# A nanobody against a Methanomassiliicoccales GTP-binding protein

The target was a GTP-binding protein from Methanomassiliicoccales.

Target sequence: MEKKKIIRKICLLGDGGVGKTSLISRYVLNSYSDEYIRSIGTRVSKKVIEYDDCELTLMIWDVLGQKSQKTLHAAYYRGANGVLLVCDNAREETLLHLPMWKQDLMEVTGSIPLIAIINKADLGSALSKDALAQVCSALGKSPMYTSAKSGEGVQEAFETLGSEIIEVSK

Starting nanobody, numbered sequentially along the chain: EVQLQASGGGLVQPGGSLRLSCAASGIILDDFAVSWYRQAPGKQREVVATITLTDVIAYQDSVEGRFTISRDMAKNTVYLQMNSLKPEDTAVYFCNARRRVGRNLDYWGQGTQVTVSS

Modelled complex:
Amino acid sequence: MEKKKIIRKICLLGDGGVGKTSLISRYVLNSYSDEYIRSIGTRVSKKVIEYDDCELTLMIWDVLGQKSQKTLHAAYYRGANGVLLVCDNAREETLLHLPMWKQDLMEVTGSIPLIAIINKADLGSALSKDALAQVCSALGKSPMYTSAKSGEGVQEAFETLGSEIIEVSK
Amino acid sequence: EVQLQASGGGLVQPGGSLRLSCAASGIILDDFAVSWYRQAPGKQREVVATITLTDVIAYQDSVEGRFTISRDMAKNTVYLQMNSLKPEDTAVYFCNARRRVGRNLDYWGQGTQVTVSS
């Protein structure tokens, strides 16, 4: 039997400068763009993941430039099957904002798989234990650590989100 | 050794309720996507409910609103509360714990029979 082939959309969310684009570039070398995608301030990349039981194509949406979370177009969120919430290991405020990013997403998509990411793990942490505990409680799970610079955790984060998406759509 | 122990099946009248339990040893279920499957005689096994490792929940259309999946992290157990049971819910129910990243892990419990008849 041929493996099941699945195409799914994910979004990256988080404050400016946390390394969303760098994570995608580390994971994927190619991107796609058309007039509509550019018109809503986004870029889309494609990555195929081979699992034992299926082939998953991730359509990875990223925000171009610096946009406030309040101005993101609904088309950015619509149809997303999963999300990476990204904060910066060196900037505590970016961690504390993650629950707000989650709330904005959920108003459009409802409950979908979500992986929280503490990026720039190669840098010294500026995250307090209290902030980590608060955000873990609000999100229900501990974030994963990544570094787009070193590659730490990047493949695991995307593949873990992919597996979550498969589980909810099987 | 990893073991998933499914229990709580039985014979019940239409409209009744049962709660299935999937208790694990050798793994921490909170690190896995956990699904309940069922297999009726002469049919292929089908997924009924899933709770992912990030606690996103999905149900088969035919059971949504009647069945509830939940985790108890302290007991390393996942439950399936089945309400308003119908004869078409009659099947052997299996729990599954799945993780695809790192080592590809796919564990199955032994089935528990659910029979809904008047």
């Amino acid at each position: 039997m041929e493996k099941k082939k699945i195409i799914r959309k994910i979004c990256l969310l988080g404050d400016g400068g946390v390394g969303k684009t760098s994570l995608i570039s580390r994971y994927v070398l190619n991107s796609y763009s058309d007039e509509y995608i550019r018109s809503i301030g986004t870029r889309v990349s494609k990555k195929v993941i081979e699992y034992d039981d299926c082939e998953l194509t991730l359509m990875i949406w990223d925000v171009l430039g610096q946009k406030s979370q309040k101005t993101l177009h609904a088309a950015y969120y619509r149809g997303a099957n999963g999300v990476l919430l990204v904060c910066d290991n060196a900037r505590e405020e970016t961690l504390l904002h993650l629950p707000m990013w989650k709330q904005d997403l959920m108003e459009v998509t409802g409950s979908i798989p979500l992986i929280a990411i503490i990026n720039k793990a190669d840098l010294g942490s500026a995250l307090s234990k209290d902030a980590l505990a608060q955000v873990c409680s609000a999100l229900g799970k501990s974030p994963m650590y990544t570094s787009a610079k070193s590659g730490e955790g990047v493949q695991e984060a995307f593949e873990t989100l992919g597996s979550e998406i498969i589980e909810v759509s099987k | 050794e990893v073991q998933l122990q499914a229990s709580g099946g039985g014979l019940v009248q239409p409209g009744g309720s049962l709660r299935l339990s999937c208790a694990a040893s050798g793994i921490i279920l909170d690190d896995f996507a956990v699904s309940w499957y069922r297999q009726a005689p002469g049919k292929q096994r089908e997924v009924v409910a899933t709770i992912t490792l990030t606690d996103v929940i999905a149900y088969q259309d035919s059971v949504e609103g009647r069945f509830t999946i939940s985790r108890d992290m302290a007991k390393n157990t996942v439950y399936l509360q089945m309400n308003s049971l119908k004869p078409e819910d009659t099947a052997v129910y299996f729990c599954n714990a799945r993780r695809r990243v790192g080592r590809n892990l796919d564990y199955w419990g032994q089935g528990t029979q659910v029979t809904v008849s008047s």

Every structure and binding outcome described here came from prediction, and none was measured.

## CDR3 and the acidic surface

The first step, L53F/R100K, lowered predicted affinity sharply. In CDR2, F53 kept the backbone hydrogen bonds of L53 and added packing against target I115 and T160. In CDR3, R100 had lain against target Y51, S163 and I166, hydrogen-bonded to S163 and formed salt bridges with target D53 and E167. Lysine held only Y51 and D53, suggesting that charge alone could not replace the broad guanidinium group, although either substitution may have contributed.

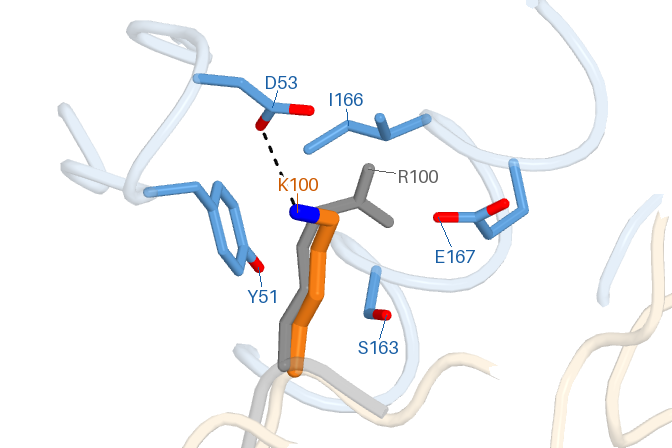
R100K beside target Y51, D53, S163, I166 and E167, with the old side chain gray, the new one orange and target residues blue. Dashes in these pictures mark polar contacts in a single prediction; the text follows the consensus of the predictions, so the two can differ.

For modelled binding, N104T was beneficial, and it entered the baseline. Threonine preserved the asparagine's packing and hydrogen bonding with target D52 and added a backbone hydrogen bond there. Binder R98 moved its salt bridge from target D53 to E167, and binder G102 gained a backbone bond to target E159. The branched side chain may have settled CDR3 into a better fit.

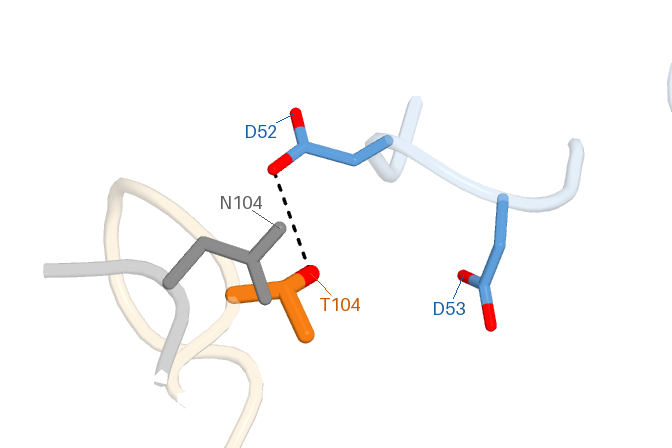
N104T beside target D52 and D53.

V56D/T104R was flagged as probably far looser than the baseline, with no reliable bound arrangement emerging. V56 in CDR2 had rested on target I112, P113 and V168, a nonpolar patch where a carboxylate would be costly to bury. Arginine also displaced the compact threonine beside target D52, so the cause remained ambiguous.

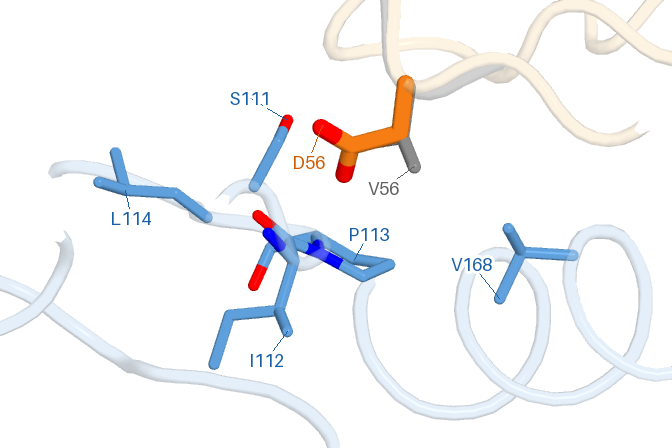
V56D, laid onto the earlier design's pose, near target I112, P113 and V168.

## Around target E167 and K170

The computed consequence of S35K, in CDR1, was weakened binding. Serine had hydrogen-bonded to target K170, whereas lysine turned to target E167, forming a salt bridge and a hydrogen bond to its backbone. Binder Y37 and V47 lost K170, and binder T50 lost E167. The new ion pair apparently did not repay the disturbance to its neighbors.

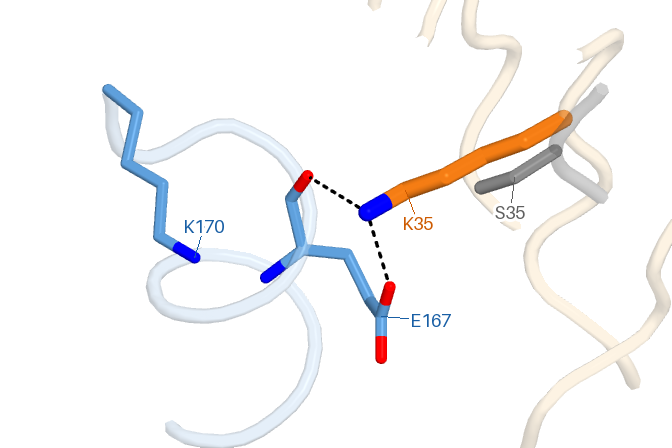
S35K beside target E167 and K170.

R100S rendered the binder much less potent in the prediction. Serine still touched target Y51 but gave up target D53, S163, I166 and E167. Binder R98 recovered its salt bridge to target D53 without rescuing the design. This lone substitution implied that position 100 needed enough side chain to reach across the site.

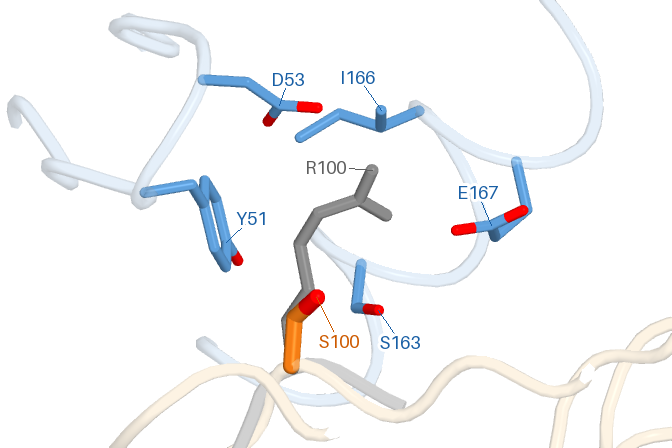
R100S among target Y51, D53, S163, I166 and E167.

## Contacts across the three loops

There was reason to expect weaker binding from D30E/G102H. In CDR1, glutamate retained the aspartate's salt bridge to target K141. In CDR3, histidine lost the glycine's backbone hydrogen bond to target E159 and only grazed E156. The loop may have relied on glycine's flexibility, though the pair did not isolate that effect.

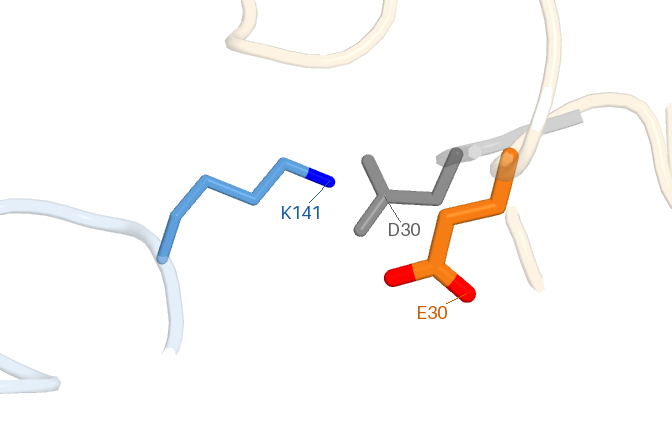
D30E beside target K141.

L53R/R100L left predicted affinity about unchanged and was not carried forward. R53 kept the backbone bonds to target K141 and E164 but lost the packing on E164. L100 made no salt bridges, yet packed against target Y51, S163, I166 and E167, while binder R98 paired with target D53. Covering this surface, as neither lysine nor serine had, may have mattered more than carrying a charge, unless R53 masked a loss.

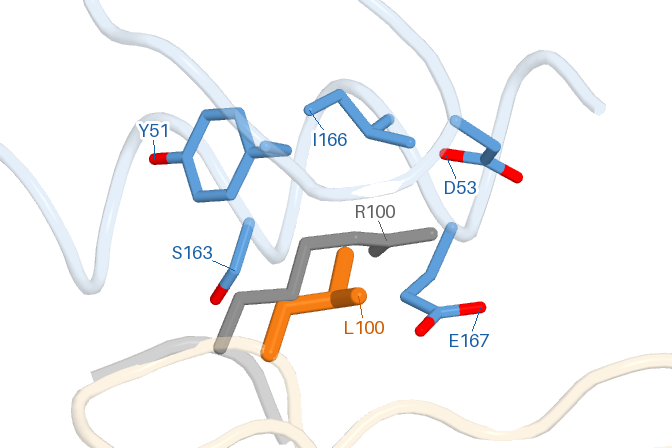
R100L among target Y51, D53, S163, I166 and E167.

For predicted binding, R98Y/R100N was severely detrimental, and the binder could not be placed with confidence. Both arginines had formed salt bridges with target E167, and R100 also with target D53. Removing them together plausibly left this acidic region without a partner, while asparagine offered little of leucine's nonpolar bulk.

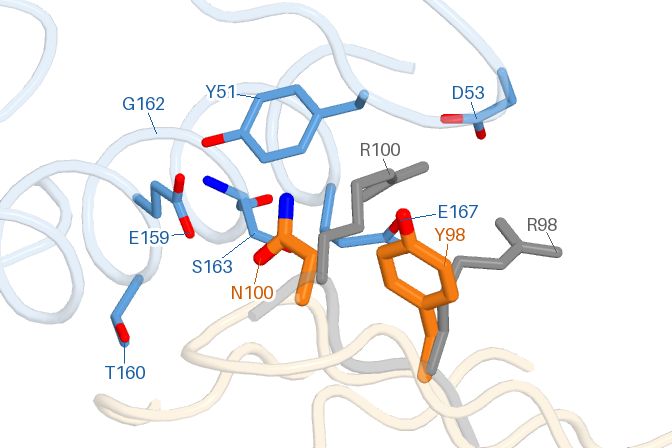
R100N and R98Y, laid onto the earlier design's pose, near target Y51, D53, S163 and E167.

V56A/R98Y was marked as probably much looser than the baseline, again without a dependable model of the complex. Alanine shortened the side chain facing target I112, P113 and V168, and tyrosine removed the charge paired with target E167. The recurrence of R98Y cast suspicion on it without proving the case.

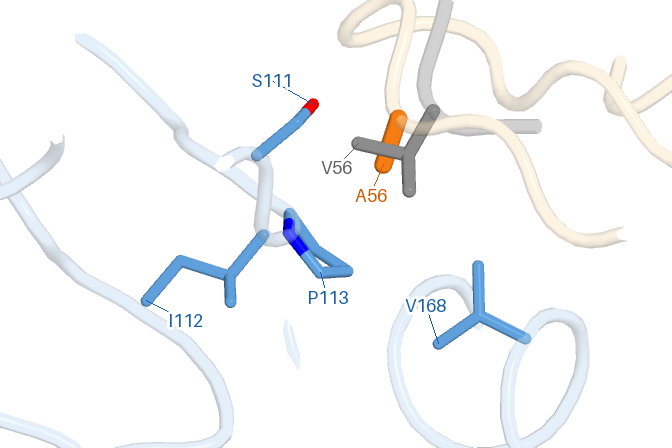
V56A near target I112, P113 and V168.

The modelled consequence of T54V/R98G was greatly weakened binding, with no settled pose. In CDR2, T54 had hydrogen-bonded to target E164 through both backbone and side chain. Valine offered a similar shape without the hydroxyl, while glycine removed the side chain of R98 altogether. Either loss could have been responsible.

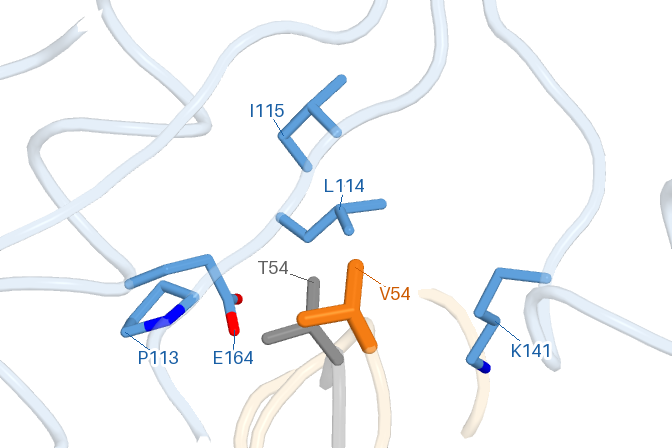
T54V near target I115, K141 and E164.

D30P/G102D made the binder far less potent by prediction, and its position on the target became uncertain. Proline eliminated the charge paired with target K141 and would constrain the CDR1 backbone. Aspartate at 102 brought a negative charge toward target E156 and E159, where repulsion was a reasonable, if unconfirmed, explanation.

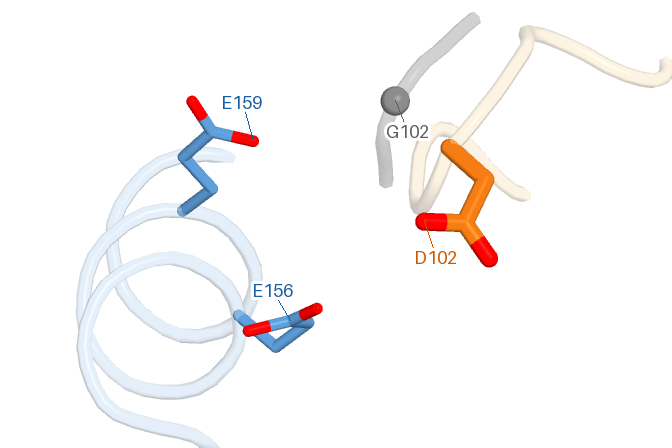
G102D near target E156 and E159.

## CDR2 between target K141 and E164

L53K was expected to make binding weaker. Lysine kept the backbone hydrogen bond to target E164 but lost the leucine's packing there and its bond to target K141. Binder D30 also lost its salt bridge to K141, and binder S35 and Y37 let go of target K170. Since arginine had been tolerated alongside R100L, positive charge alone was an incomplete explanation; the scattered losses suggested a shift in how the binder sat.

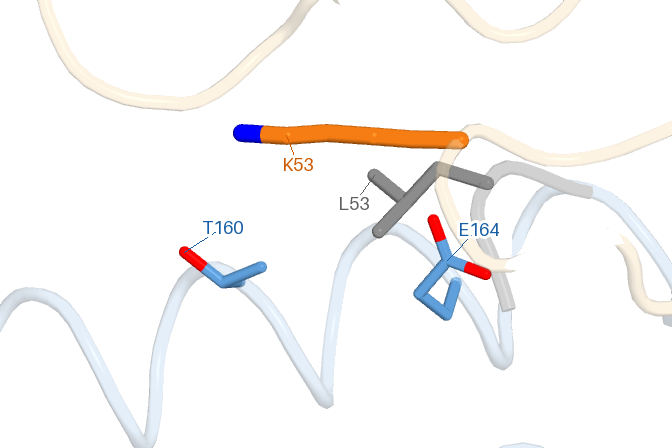
L53K beside target T160 and E164.

T54Y/V56A raised predicted affinity and joined the baseline. Tyrosine gave up the threonine's side-chain hydrogen bond to target E164 but kept the backbone one, and packed against target I115, K141, M144, T160 and E164. Alanine retained only target P113. Elsewhere, binder R98 lost its salt bridge to target E167 and binder R100 a hydrogen bond to target S163. The ring's broad contact was the likeliest source of the gain, although it was not tested alone. The result also showed that V56A could be accommodated.

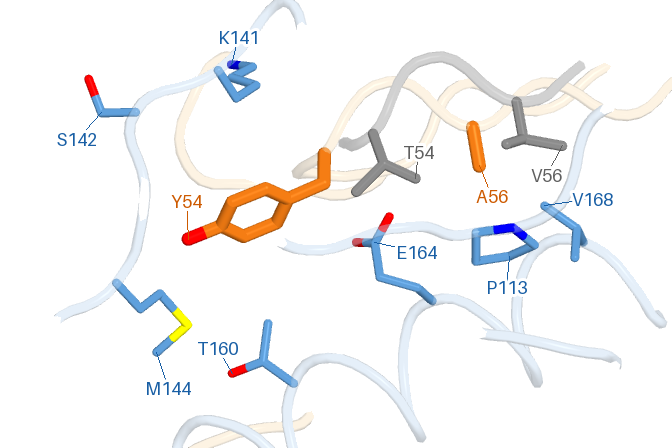
T54Y and V56A among target P113, K141, M144, T160, E164 and V168.

For computed binding, Y54H/D55Q was detrimental. Histidine preserved most of the tyrosine's contacts but no longer reached target T160. Glutamine, like the aspartate before it, only brushed target G140, K141 and E164. The smaller, more polar ring probably filled this partly nonpolar site less well, though a cost from Q55 could not be excluded.

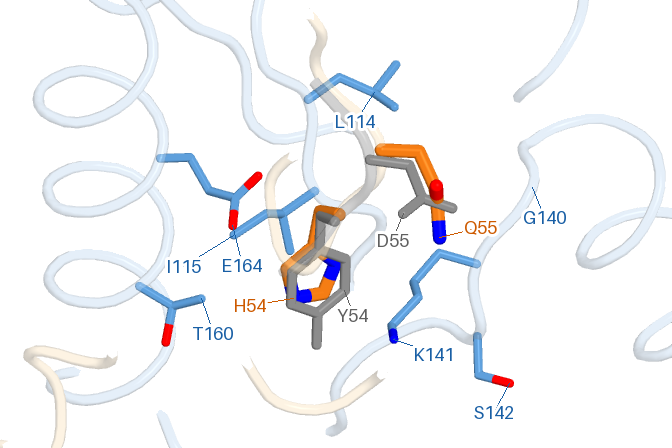
Y54H and D55Q among target I115, G140, K141, T160 and E164.

## The K170 edge of the interface

S35K, applied to the current baseline, was judged probably indistinguishable from it and was not retained. Lysine again exchanged the serine's hydrogen bond to target K170 for bonds to target E167, and binder V47 again lost its packing. This time binder Y37 and T50 kept their contacts, while binder D61 and R98 gained salt bridges to target K170 and D53, respectively. The cost of the substitution seemed to depend on its surroundings.

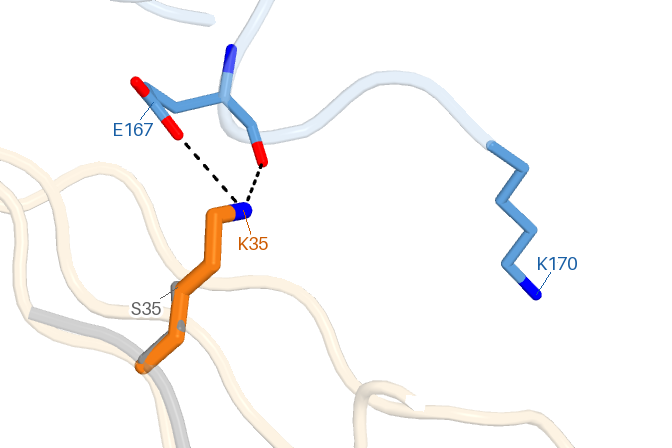
S35K in the later baseline, beside target E167 and K170.

## The surface around target G140 and K141

The predicted consequence of L53N/I57Q was weakened binding. Asparagine packed on target E164 and kept the backbone bond to it, but lost the one to target K141. Position 57 remained peripheral, trading a glancing contact with target V168 for one with S111. Losing the bond to K141 may have mattered, but the contacts did not settle which substitution was at fault.

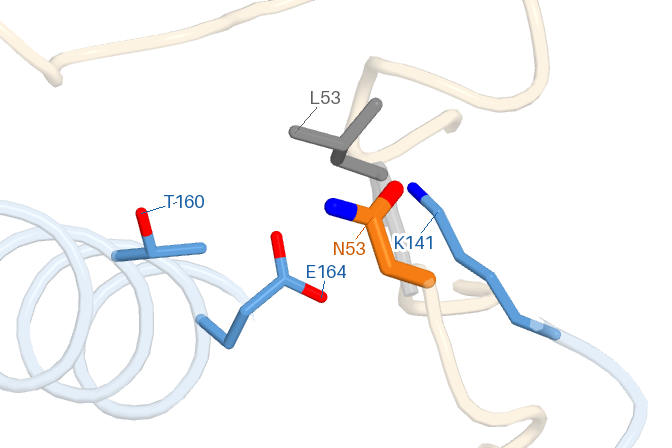
L53N beside target K141, T160 and E164.

L53N/D55L rendered the binder more potent in the model and became the baseline. Here N53 kept both backbone bonds, to target K141 and E164, and added a side-chain hydrogen bond to K141. L55 packed on target G140, which aspartate had scarcely reached, and removed a negative charge near E164. Because L53N had fared differently with I57Q, any benefit from it appeared to depend on its partner.

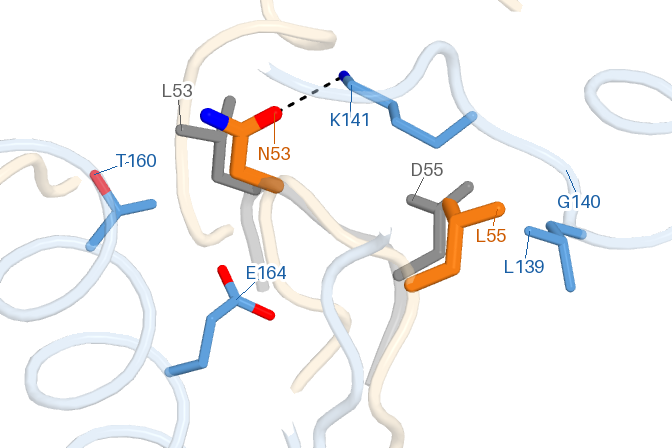
L53N and D55L among target L139, G140, K141, T160 and E164.

There was reason to expect that D30Q made binding weaker. Aspartate had held target K141 through a salt bridge and a backbone hydrogen bond, whereas neutral glutamine made only marginal contact. Binder R71 no longer sat close to K141, but relief of that like-charge pairing was apparently insufficient. This single substitution supported keeping a carboxylate at position 30.

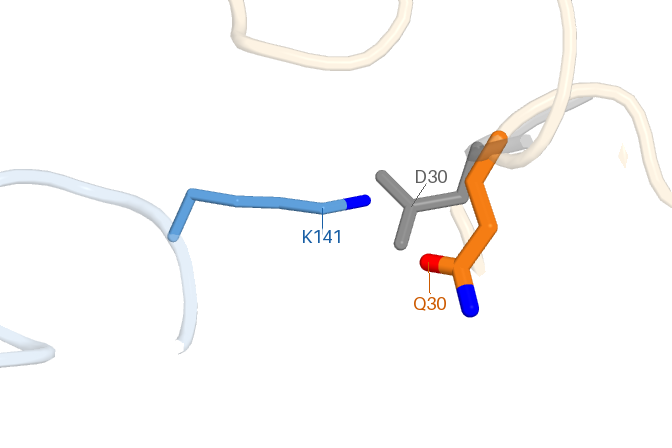
D30Q beside target K141.

## What the target wanted from a binder

The best design carried L53N/T54Y/D55L/V56A/N104T. It had a confidently modelled interface and was predicted to bind far better than the starting nanobody.

Final sequence: EVQLQASGGGLVQPGGSLRLSCAASGIILDDFAVSWYRQAPGKQREVVATITNYLAIAYQDSVEGRFTISRDMAKNTVYLQMNSLKPEDTAVYFCNARRRVGRTLDYWGQGTQVTVSS

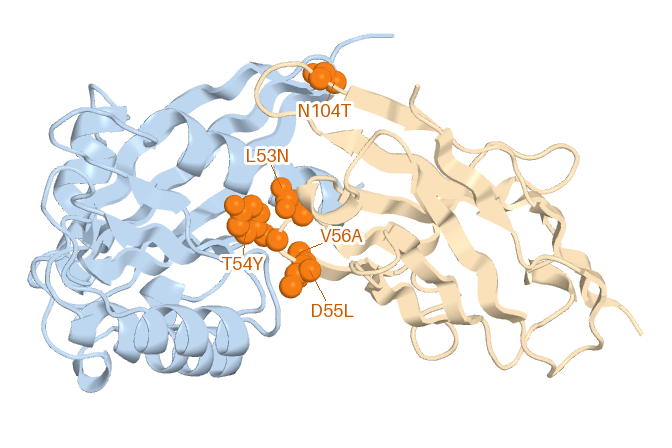
The whole final complex, with the target pale blue, the binder pale orange and the side chains that differ from the start as orange spheres.

Around target K141 and E164, the predictions favored aspartate at binder position 30, intact backbone hydrogen bonds from 53 and 54, and a large aromatic side chain at 54 extending to target I115, M144 and T160. Asparagine at 53 was favored together with leucine at 55, while a small nonpolar residue at 56 sufficed against target P113.

In CDR3, they favored a side chain at 100 able to span target Y51, I166 and E167. Arginine did so while pairing with target D53 and E167, and leucine was tolerated in one combination. Threonine at 104 suited target D52. R98 and G102 were best retained, although both were replaced only in pairs and R98 ended without a salt bridge. Binder S35, Y37 and V47 held target K170.

The predictions disfavored serine at 100, glutamine at 30 and lysine at 53, and lysine at 35 brought no gain. With less certainty, they also argued against acidic residues facing the nonpolar patch at target P113 or the carboxylates of target E156 and E159.